Engineer: The target is an ECs1072 family phage-associated protein from Rahnella, possibly just one domain of it.

Its sequence is: MNKDMVHKLFQSTKEHVASVRNIATTGAVNYEEVTRLYYRAAHLTLLDILLDQHREESGTISAQLAGKMSLHHKLLTKYKWPLSEIRHLSLEDICLALHDELKIDNFDKEISTYFTTVLGRYEPLFFSDYLNEEWDPLLYLQTEQQLHW

The starting 94-residue minibinder is: HKEDEEKEKLRLQIAEEFIRLLKSASKDKFTPKDLEKILEEIAKKNGLDKKELYNNILVLMLSFLEDMAFKDDDEILEDAEKIRDVAEKAAKKQ

Predicted structure:
Amino acid sequence: MNKDMVHKLFQSTKEHVASVRNIATTGAVNYEEVTRLYYRAAHLTLLDILLDQHREESGTISAQLAGKMSLHHKLLTKYKWPLSEIRHLSLEDICLALHDELKIDNFDKEISTYFTTVLGRYEPLFFSDYLNEEWDPLLYLQTEQQLHW
Amino acid sequence: HKEDEEKEKLRLQIAEEFIRLLKSASKDKFTPKDLEKILEEIAKKNGLDKKELYNNILVLMLSFLEDMAFKDDDEILEDAEKIRDVAEKAAKKQ
């Protein structure tokens, strides 16, 4: 995945999370809320990148592991949990299960440098919870379509 | 709404002034105190609360750092991070 795709996906993810959480990004903005938005959007973008890597490695012409199927298959092959349990995981539990793979340093240097720069070198701020709606696996597909034509 | 359009227009004017000052700083080497003076003058000129001004500048710096991270411009990124640090410290003192 190139830097152009990462950048546009991050922007789309920020817009989506801001919409779900009713965070103002124009007008009456709040720096701490926007900082939490940036960190959450970075985390979810890394999840999309991780699942895209899994799709490239494990997808076939007849079963491309689109959307959430990449997530479910990755957790299935990694942990051997029953699929019925995997399908009921919250976003928070999904991110926890994949915690070690979602560390910024685990990604290609271009990707890790991008997010390290964007998030800066001062105190991180995080939301205290996850909302399942914050993650939309279709954003990756929509962003990819915009870049390839 | 008209109020939202006026707030956005004001924010864009402040951003243009701030970017112009940032480009001047990279040539003439500003101190953190020089930057604080400029931000204070902008706040007074526009009738803004200092906390509200610093809050908006910090959000603008996040967007600016994102654009510079995409462009891989390390010299501008270093200066932008210094300005962001100054603005954050000033906002916390309020």

What is the site like?

Analyst: It spans helices and loops, mixing aromatic and other nonpolar side chains with charged ones. The starting design has no reliable placement there. All structures and outcomes here are computed predictions, untested by experiment.

Engineer: Each round mutates the baseline, the best design so far. What does Leu65Ile do in binder helix 3?

Analyst: Leu65 has no dependable contacts to compare. The mutation is predicted to boost binding greatly and becomes the baseline. The binder now has a defined position, with Ile65 against target Thr117. Branching closer to the backbone may fit that surface better.

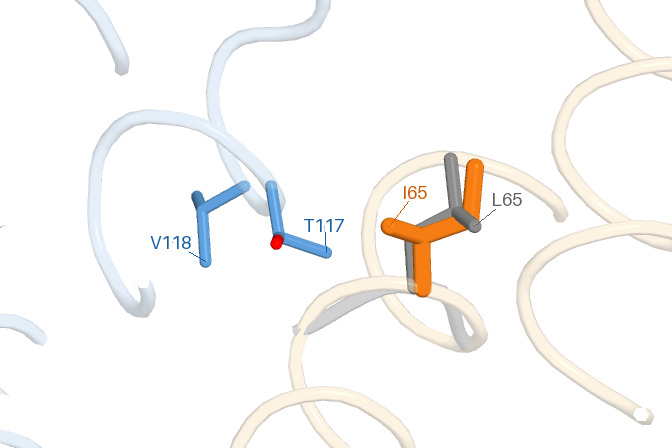
Leu65Ile near target Thr117 and Val118, with the old side chain gray, the new one orange and target residues blue. Each close-up shows one of several predicted models, with close polar atoms joined by dashes; a bond that most other predictions lack is treated as absent in the text.

Engineer: And Leu58Asp/Leu62Ala/Phe70His, in the same helix?

Analyst: Both leucines touch target Tyr31, with Leu62 also reaching Val34 and Tyr38; Phe70 rests on target Lys3, Asp4 and His7. The variant ranks far lower and is dropped. It has no reliable placement, perhaps because adding a charge and shortening a side chain undermine nonpolar packing.

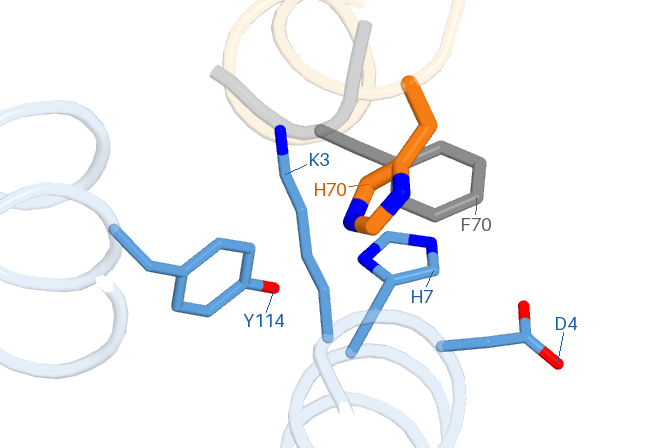
Phe70His beside target Lys3, Asp4 and His7.

Engineer: What about Ala69Ile/Phe70His?

Analyst: Ala69 lies against target Tyr114 and Thr117 and, like Phe70, makes a backbone hydrogen bond to target Lys3. The pair underperforms in silico, so the baseline stands. His70 bonds to target Asp4 but loses Lys3. Ile69 reaches target Val118, while Ile65 loses target Thr117, suggesting that extra bulk displaces the helix.

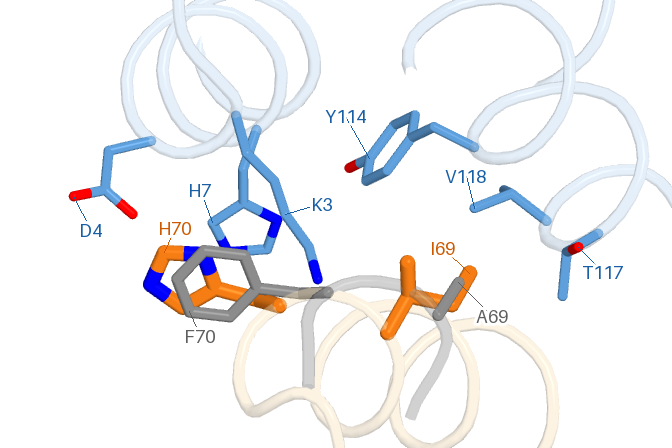
Ala69Ile/Phe70His with target Lys3, Asp4, Thr117 and Val118.

Engineer: How does Lys7Asp/Phe70Tyr/Asp74Glu fare?

Analyst: Lys7, in helix 1, grazes target Ala28; Phe70 covers target Lys3, Asp4 and His7; Asp74, in helix 4, has no lasting contact. This combination ranks higher and is carried forward. Tyr70 keeps the ring's contacts and adds a hydrogen bond to target Asp4, Asp7 meets target Gly27, and Glu74 stays unengaged. The added hydroxyl plausibly helps, though its effect isn't isolated.

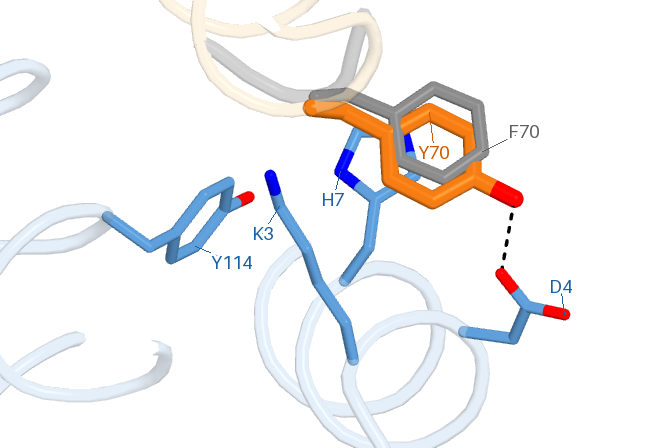
Phe70Tyr beside target Lys3, Asp4 and His7.

Engineer: What happens with Glu52Arg/Ala69Leu?

Analyst: Glu52, in helix 3, has no steady target partner, while Ala69 sits against target Tyr114 and Thr117. The pair is predicted to bind far worse and is discarded. No clear binding position remains. Leucine may be too large for alanine's space, although the charge reversal could also matter.

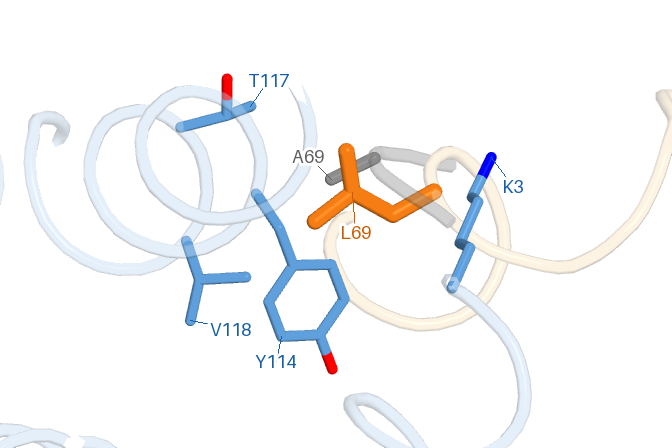
Ala69Leu near target Tyr114, Thr117 and Val118.

Engineer: And Glu88Ile alone, in helix 4?

Analyst: Glu88 touches and hydrogen-bonds to target Tyr31 and forms a salt bridge with target Arg121. The mutation is predicted to diminish binding sharply, so glutamate stays. Ile88 contacts target Tyr31 and Tyr122 without those polar links, and binder Lys92 gains a salt bridge to target Glu123. The lost links may not be the whole explanation: isoleucine's branched shape could suit this helical position poorly.

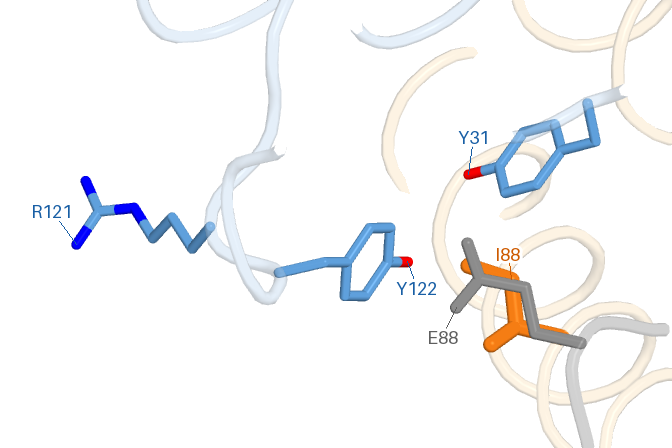
Glu88Ile among target Tyr31, Arg121 and Tyr122.

Engineer: What does Ala15Asn/Ala91Tyr do?

Analyst: Neither alanine, in helices 1 and 4 respectively, steadily touches the target. The variant outperforms the baseline in silico and replaces it. Tyr91 lies against target Tyr31 and Glu32, hydrogen-bonding to the latter, and binder Lys92 pairs with target Glu123. Asn15 remains unengaged, so tyrosine extending the interface is the likelier cause.

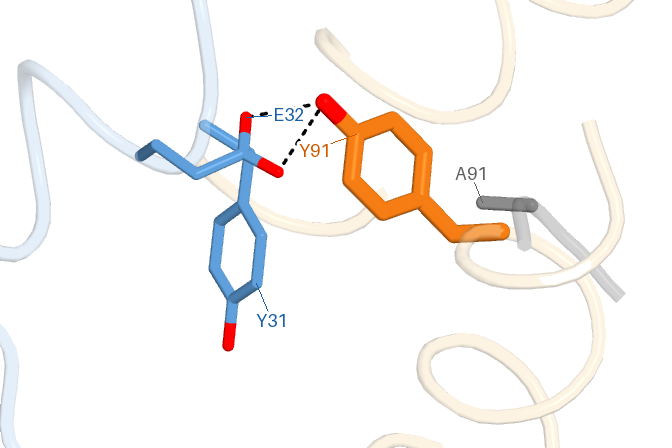
Ala91Tyr beside target Tyr31 and Glu32.

Engineer: How about Leu58Pro/Ala69Ser?

Analyst: Leu58 leans on target Tyr31, and Ala69 on target Tyr114 and Thr117. This pair ranks far lower and is set aside. Its placement becomes uncertain. Proline probably disrupts helix 3, and serine's hydroxyl may be unwelcome in a snug spot.

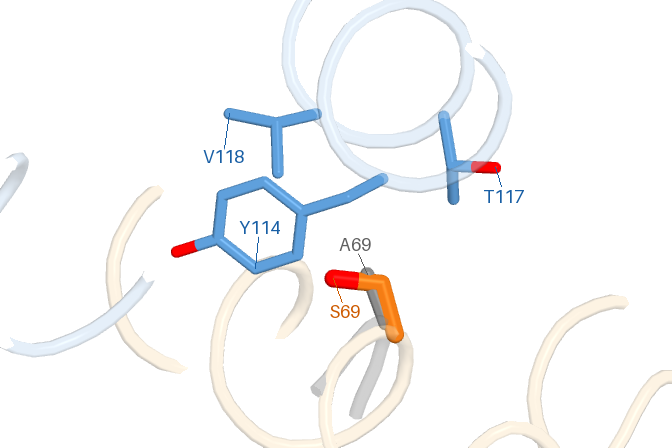
Ala69Ser near target Tyr114, Thr117 and Val118.

Engineer: What comes of Glu66Tyr/Asp67Phe/Leu77Ile?

Analyst: Glu66, in helix 3, forms a salt bridge with target Lys14, hydrogen-bonds to target Tyr38 and touches target His7, Phe10 and Val118. Asp67 brushes target His7 and Gln11, and Leu77, in helix 4, meets target Thr117. Predicted binding is much worse, leaving the baseline unchanged. No dependable arrangement emerges, possibly because two bulky rings replace acids near a positive target residue.

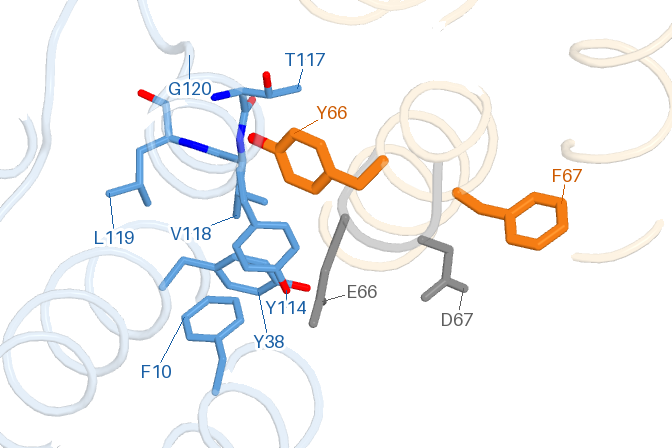
Glu66Tyr/Asp67Phe laid onto the earlier design's pose, with target Phe10, Tyr38, Tyr114 and Val118.

Engineer: And Tyr70Phe/Arg84Ile/Tyr91Lys?

Analyst: Tyr70 and Tyr91 hydrogen-bond to target Asp4 and Glu32 respectively; Arg84, in helix 4, only skims target Tyr31 and Gly120. The trio underperforms badly in silico and isn't kept. It cannot be placed reliably. Removing both tyrosine hydroxyls may loosen both ends of the interface, though Ile84 could contribute.

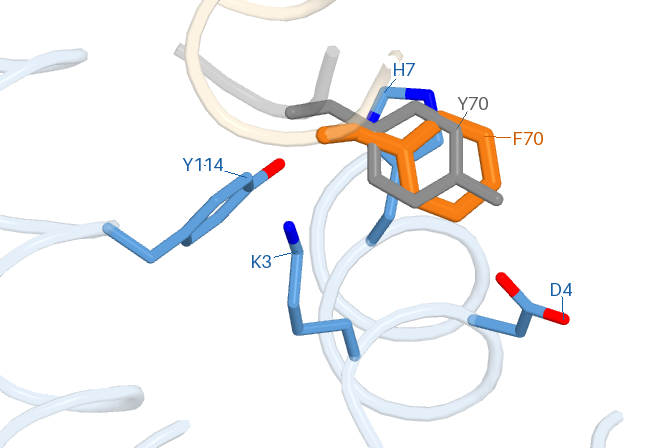
Tyr70Phe beside target Lys3, Asp4 and His7.

Engineer: Where does Asn56Glu/Glu66Ala/Tyr91Phe land?

Analyst: Asn56, in helix 3, hydrogen-bonds to the backbone of target Gly27. Glu66 links to target Lys14 and Tyr38, and Tyr91 to target Glu32. The variant ranks far below the baseline, which stays. It lacks a settled position, plausibly because alanine and phenylalanine cannot supply the polar links of the side chains they replace.

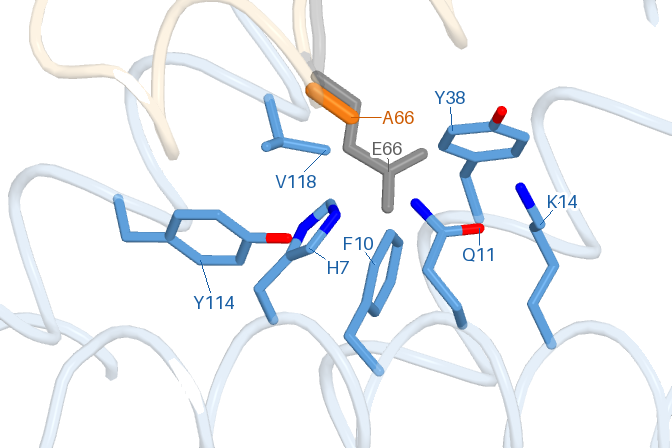
Glu66Ala with target His7, Phe10, Lys14 and Tyr38.

Engineer: What about Asn55Phe/Arg84Lys/Tyr91Val?

Analyst: Asn55, in helix 3, touches target Val29 and Asn30 and hydrogen-bonds to the backbone of target Tyr31. Arg84 makes only glancing contact, while Tyr91 covers target Tyr31 and Glu32. These mutations are predicted to diminish binding greatly and are dropped. No trustworthy contacts remain. A likely problem is that phenylalanine cannot make asparagine's bond, while valine lacks tyrosine's reach.

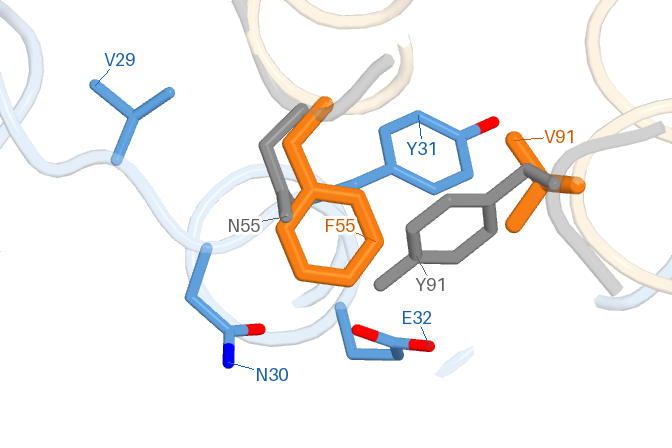
Asn55Phe/Tyr91Val along target Val29, Asn30, Tyr31 and Glu32.

Engineer: And Asn55Asp/Ile65Phe/Arg84Leu?

Analyst: Asn55 holds the target backbone at Tyr31, Ile65 meets target Thr117, and Arg84 grazes target Tyr31 and Gly120. The baseline stays, as this variant ranks far lower. Its placement is unresolved. Aspartate lacks asparagine's hydrogen-bond donor and phenylalanine may crowd the interface, but the causes can't be separated.

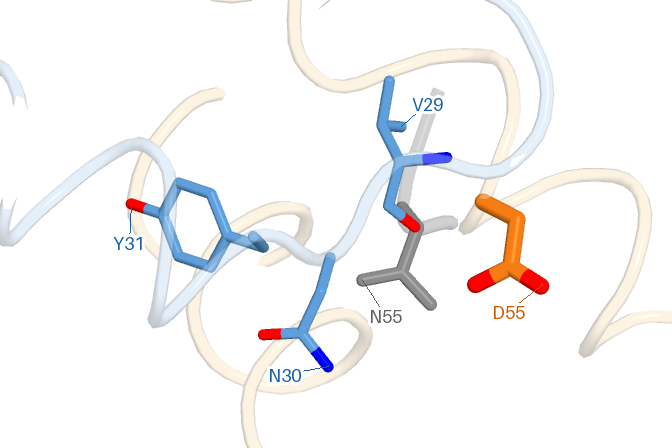
Asn55Asp laid onto the earlier design's pose, with target Val29, Asn30 and Tyr31.

Engineer: How does Asn56Arg/Leu58Tyr/Tyr91Asn compare?

Analyst: Asn56 bonds to target Gly27, Leu58 and Tyr91 both touch target Tyr31, and Tyr91 also bonds to target Glu32. The combination is predicted to bind much worse and is discarded. It finds no clear position. Enlarging one neighbour of target Tyr31 while shrinking another may spoil the fit around that ring.

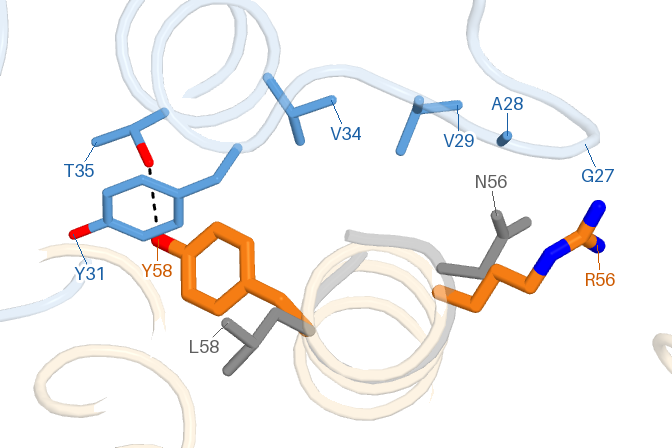
Asn56Arg/Leu58Tyr near target Gly27, Val29 and Tyr31.

Engineer: What does Leu58Met/Glu88Leu give?

Analyst: Both original residues touch target Tyr31, and Glu88 adds its hydrogen bond there and its salt bridge to target Arg121. The pair ranks about level with the baseline and isn't adopted. Met58 keeps target Tyr31, while Leu88 contacts target Tyr31 and Tyr122, just as isoleucine does. Glutamate's polar links therefore seem replaceable. Contacts don't explain the contrast with isoleucine; leucine may suit the helix better, or Met58 or the newer baseline may compensate.

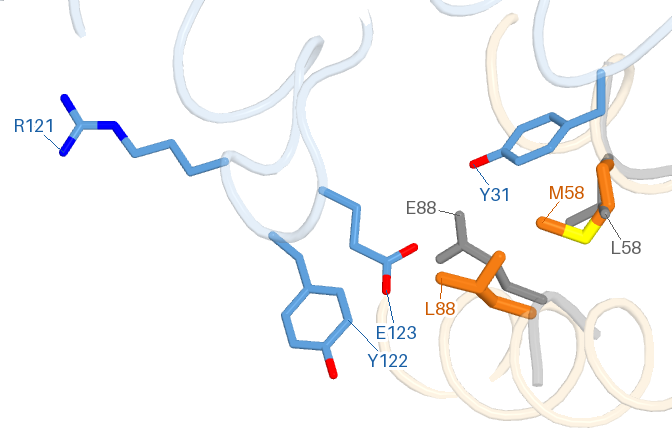
Leu58Met/Glu88Leu with target Tyr31, Arg121 and Tyr122.

Engineer: And Asn56His/Leu62Met/Arg84His?

Analyst: Asn56 bonds to target Gly27, Leu62 rests on target Tyr31, Val34 and Tyr38, and Arg84 skims target Tyr31 and Gly120. This set is predicted to boost binding and becomes the baseline. Met62 additionally reaches target Thr35 and Tyr122. His84 hydrogen-bonds to target Tyr31 and touches Tyr122. His56 only brushes the target loop, but binder Asp7 and Glu8 gain contacts there. Fuller packing around the target's tyrosines may outweigh the losses, which include Glu88's salt bridge and binder Ser63's backbone bond to target Tyr38. No single mutation can be credited.

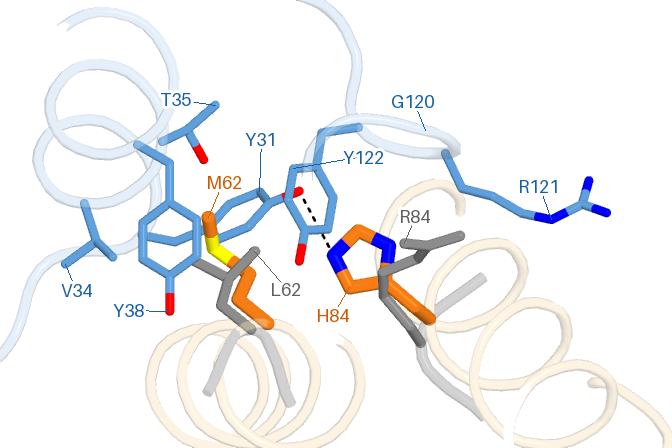
Leu62Met/Arg84His among target Tyr31, Thr35, Tyr38 and Tyr122.

Engineer: What happens with Arg11Glu, in helix 1?

Analyst: Arg11 lies against target Thr26 and Val29. The mutation underperforms in silico, so arginine stays. Glu11 keeps target Thr26 and bonds to the backbone of target Gly27, but loses Val29, and binder Asp7 and Glu8 lose their loop contacts. Another acid beside those two may unsettle this stretch through repulsion.

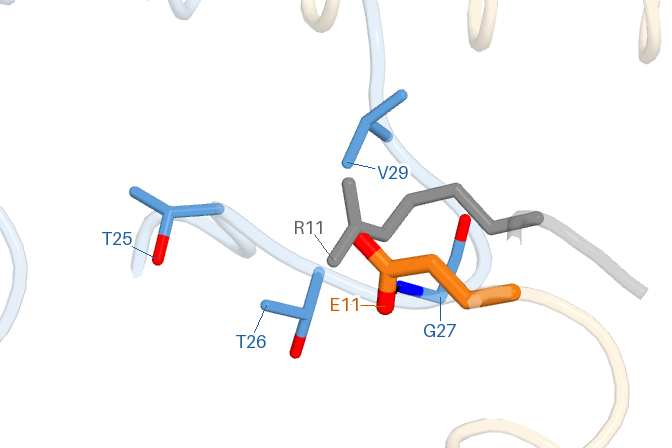
Arg11Glu near target Thr26, Gly27 and Val29.

Engineer: Which design is best overall?

Analyst: The one carrying Lys7Asp/Ala15Asn/Asn56His/Leu62Met/Leu65Ile/Phe70Tyr/Asp74Glu/Arg84His/Ala91Tyr. It ranks far higher than the start and has a confidently predicted interface.

Its sequence is: HKEDEEDEKLRLQINEEFIRLLKSASKDKFTPKDLEKILEEIAKKNGLDKKELYNHILVLMMSFIEDMAYKDDEEILEDAEKIHDVAEKAYKKQ

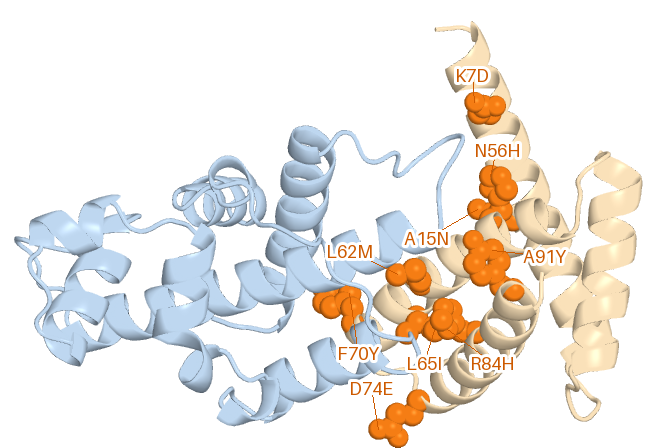
The whole final complex, with the target pale blue, the binder pale orange and side chains differing from the start as orange spheres.

Engineer: What does this target want from a binder?

Analyst: The predictions favor a nonpolar strip on binder helix 3: Leu58, Val59 and Met62 around target Tyr31, then Ile65 and a small Ala69 against target Thr117. Ile65 has the clearest support, since most other mutations come in groups. Polar groups complete that face, with Asn55 bonding to the target backbone, Glu66 pairing with target Lys14, and Tyr70 offering a ring and a hydrogen bond to target Asp4.

On helix 4, they favor rings that both pack and hydrogen-bond: His84 at target Tyr31 and Tyr91 at target Glu32. Binder position 88 accepts glutamate, or leucine alongside Met58. On helix 1, Asp7, Glu8 and Arg11 cover the target loop around Gly27.

The predictions argue against isoleucine at binder position 88 and glutamate at 11. With less certainty, they also disfavor bulk at 69, aspartate, proline or tyrosine at 58, and giving up Asn55, Glu66 or Tyr91.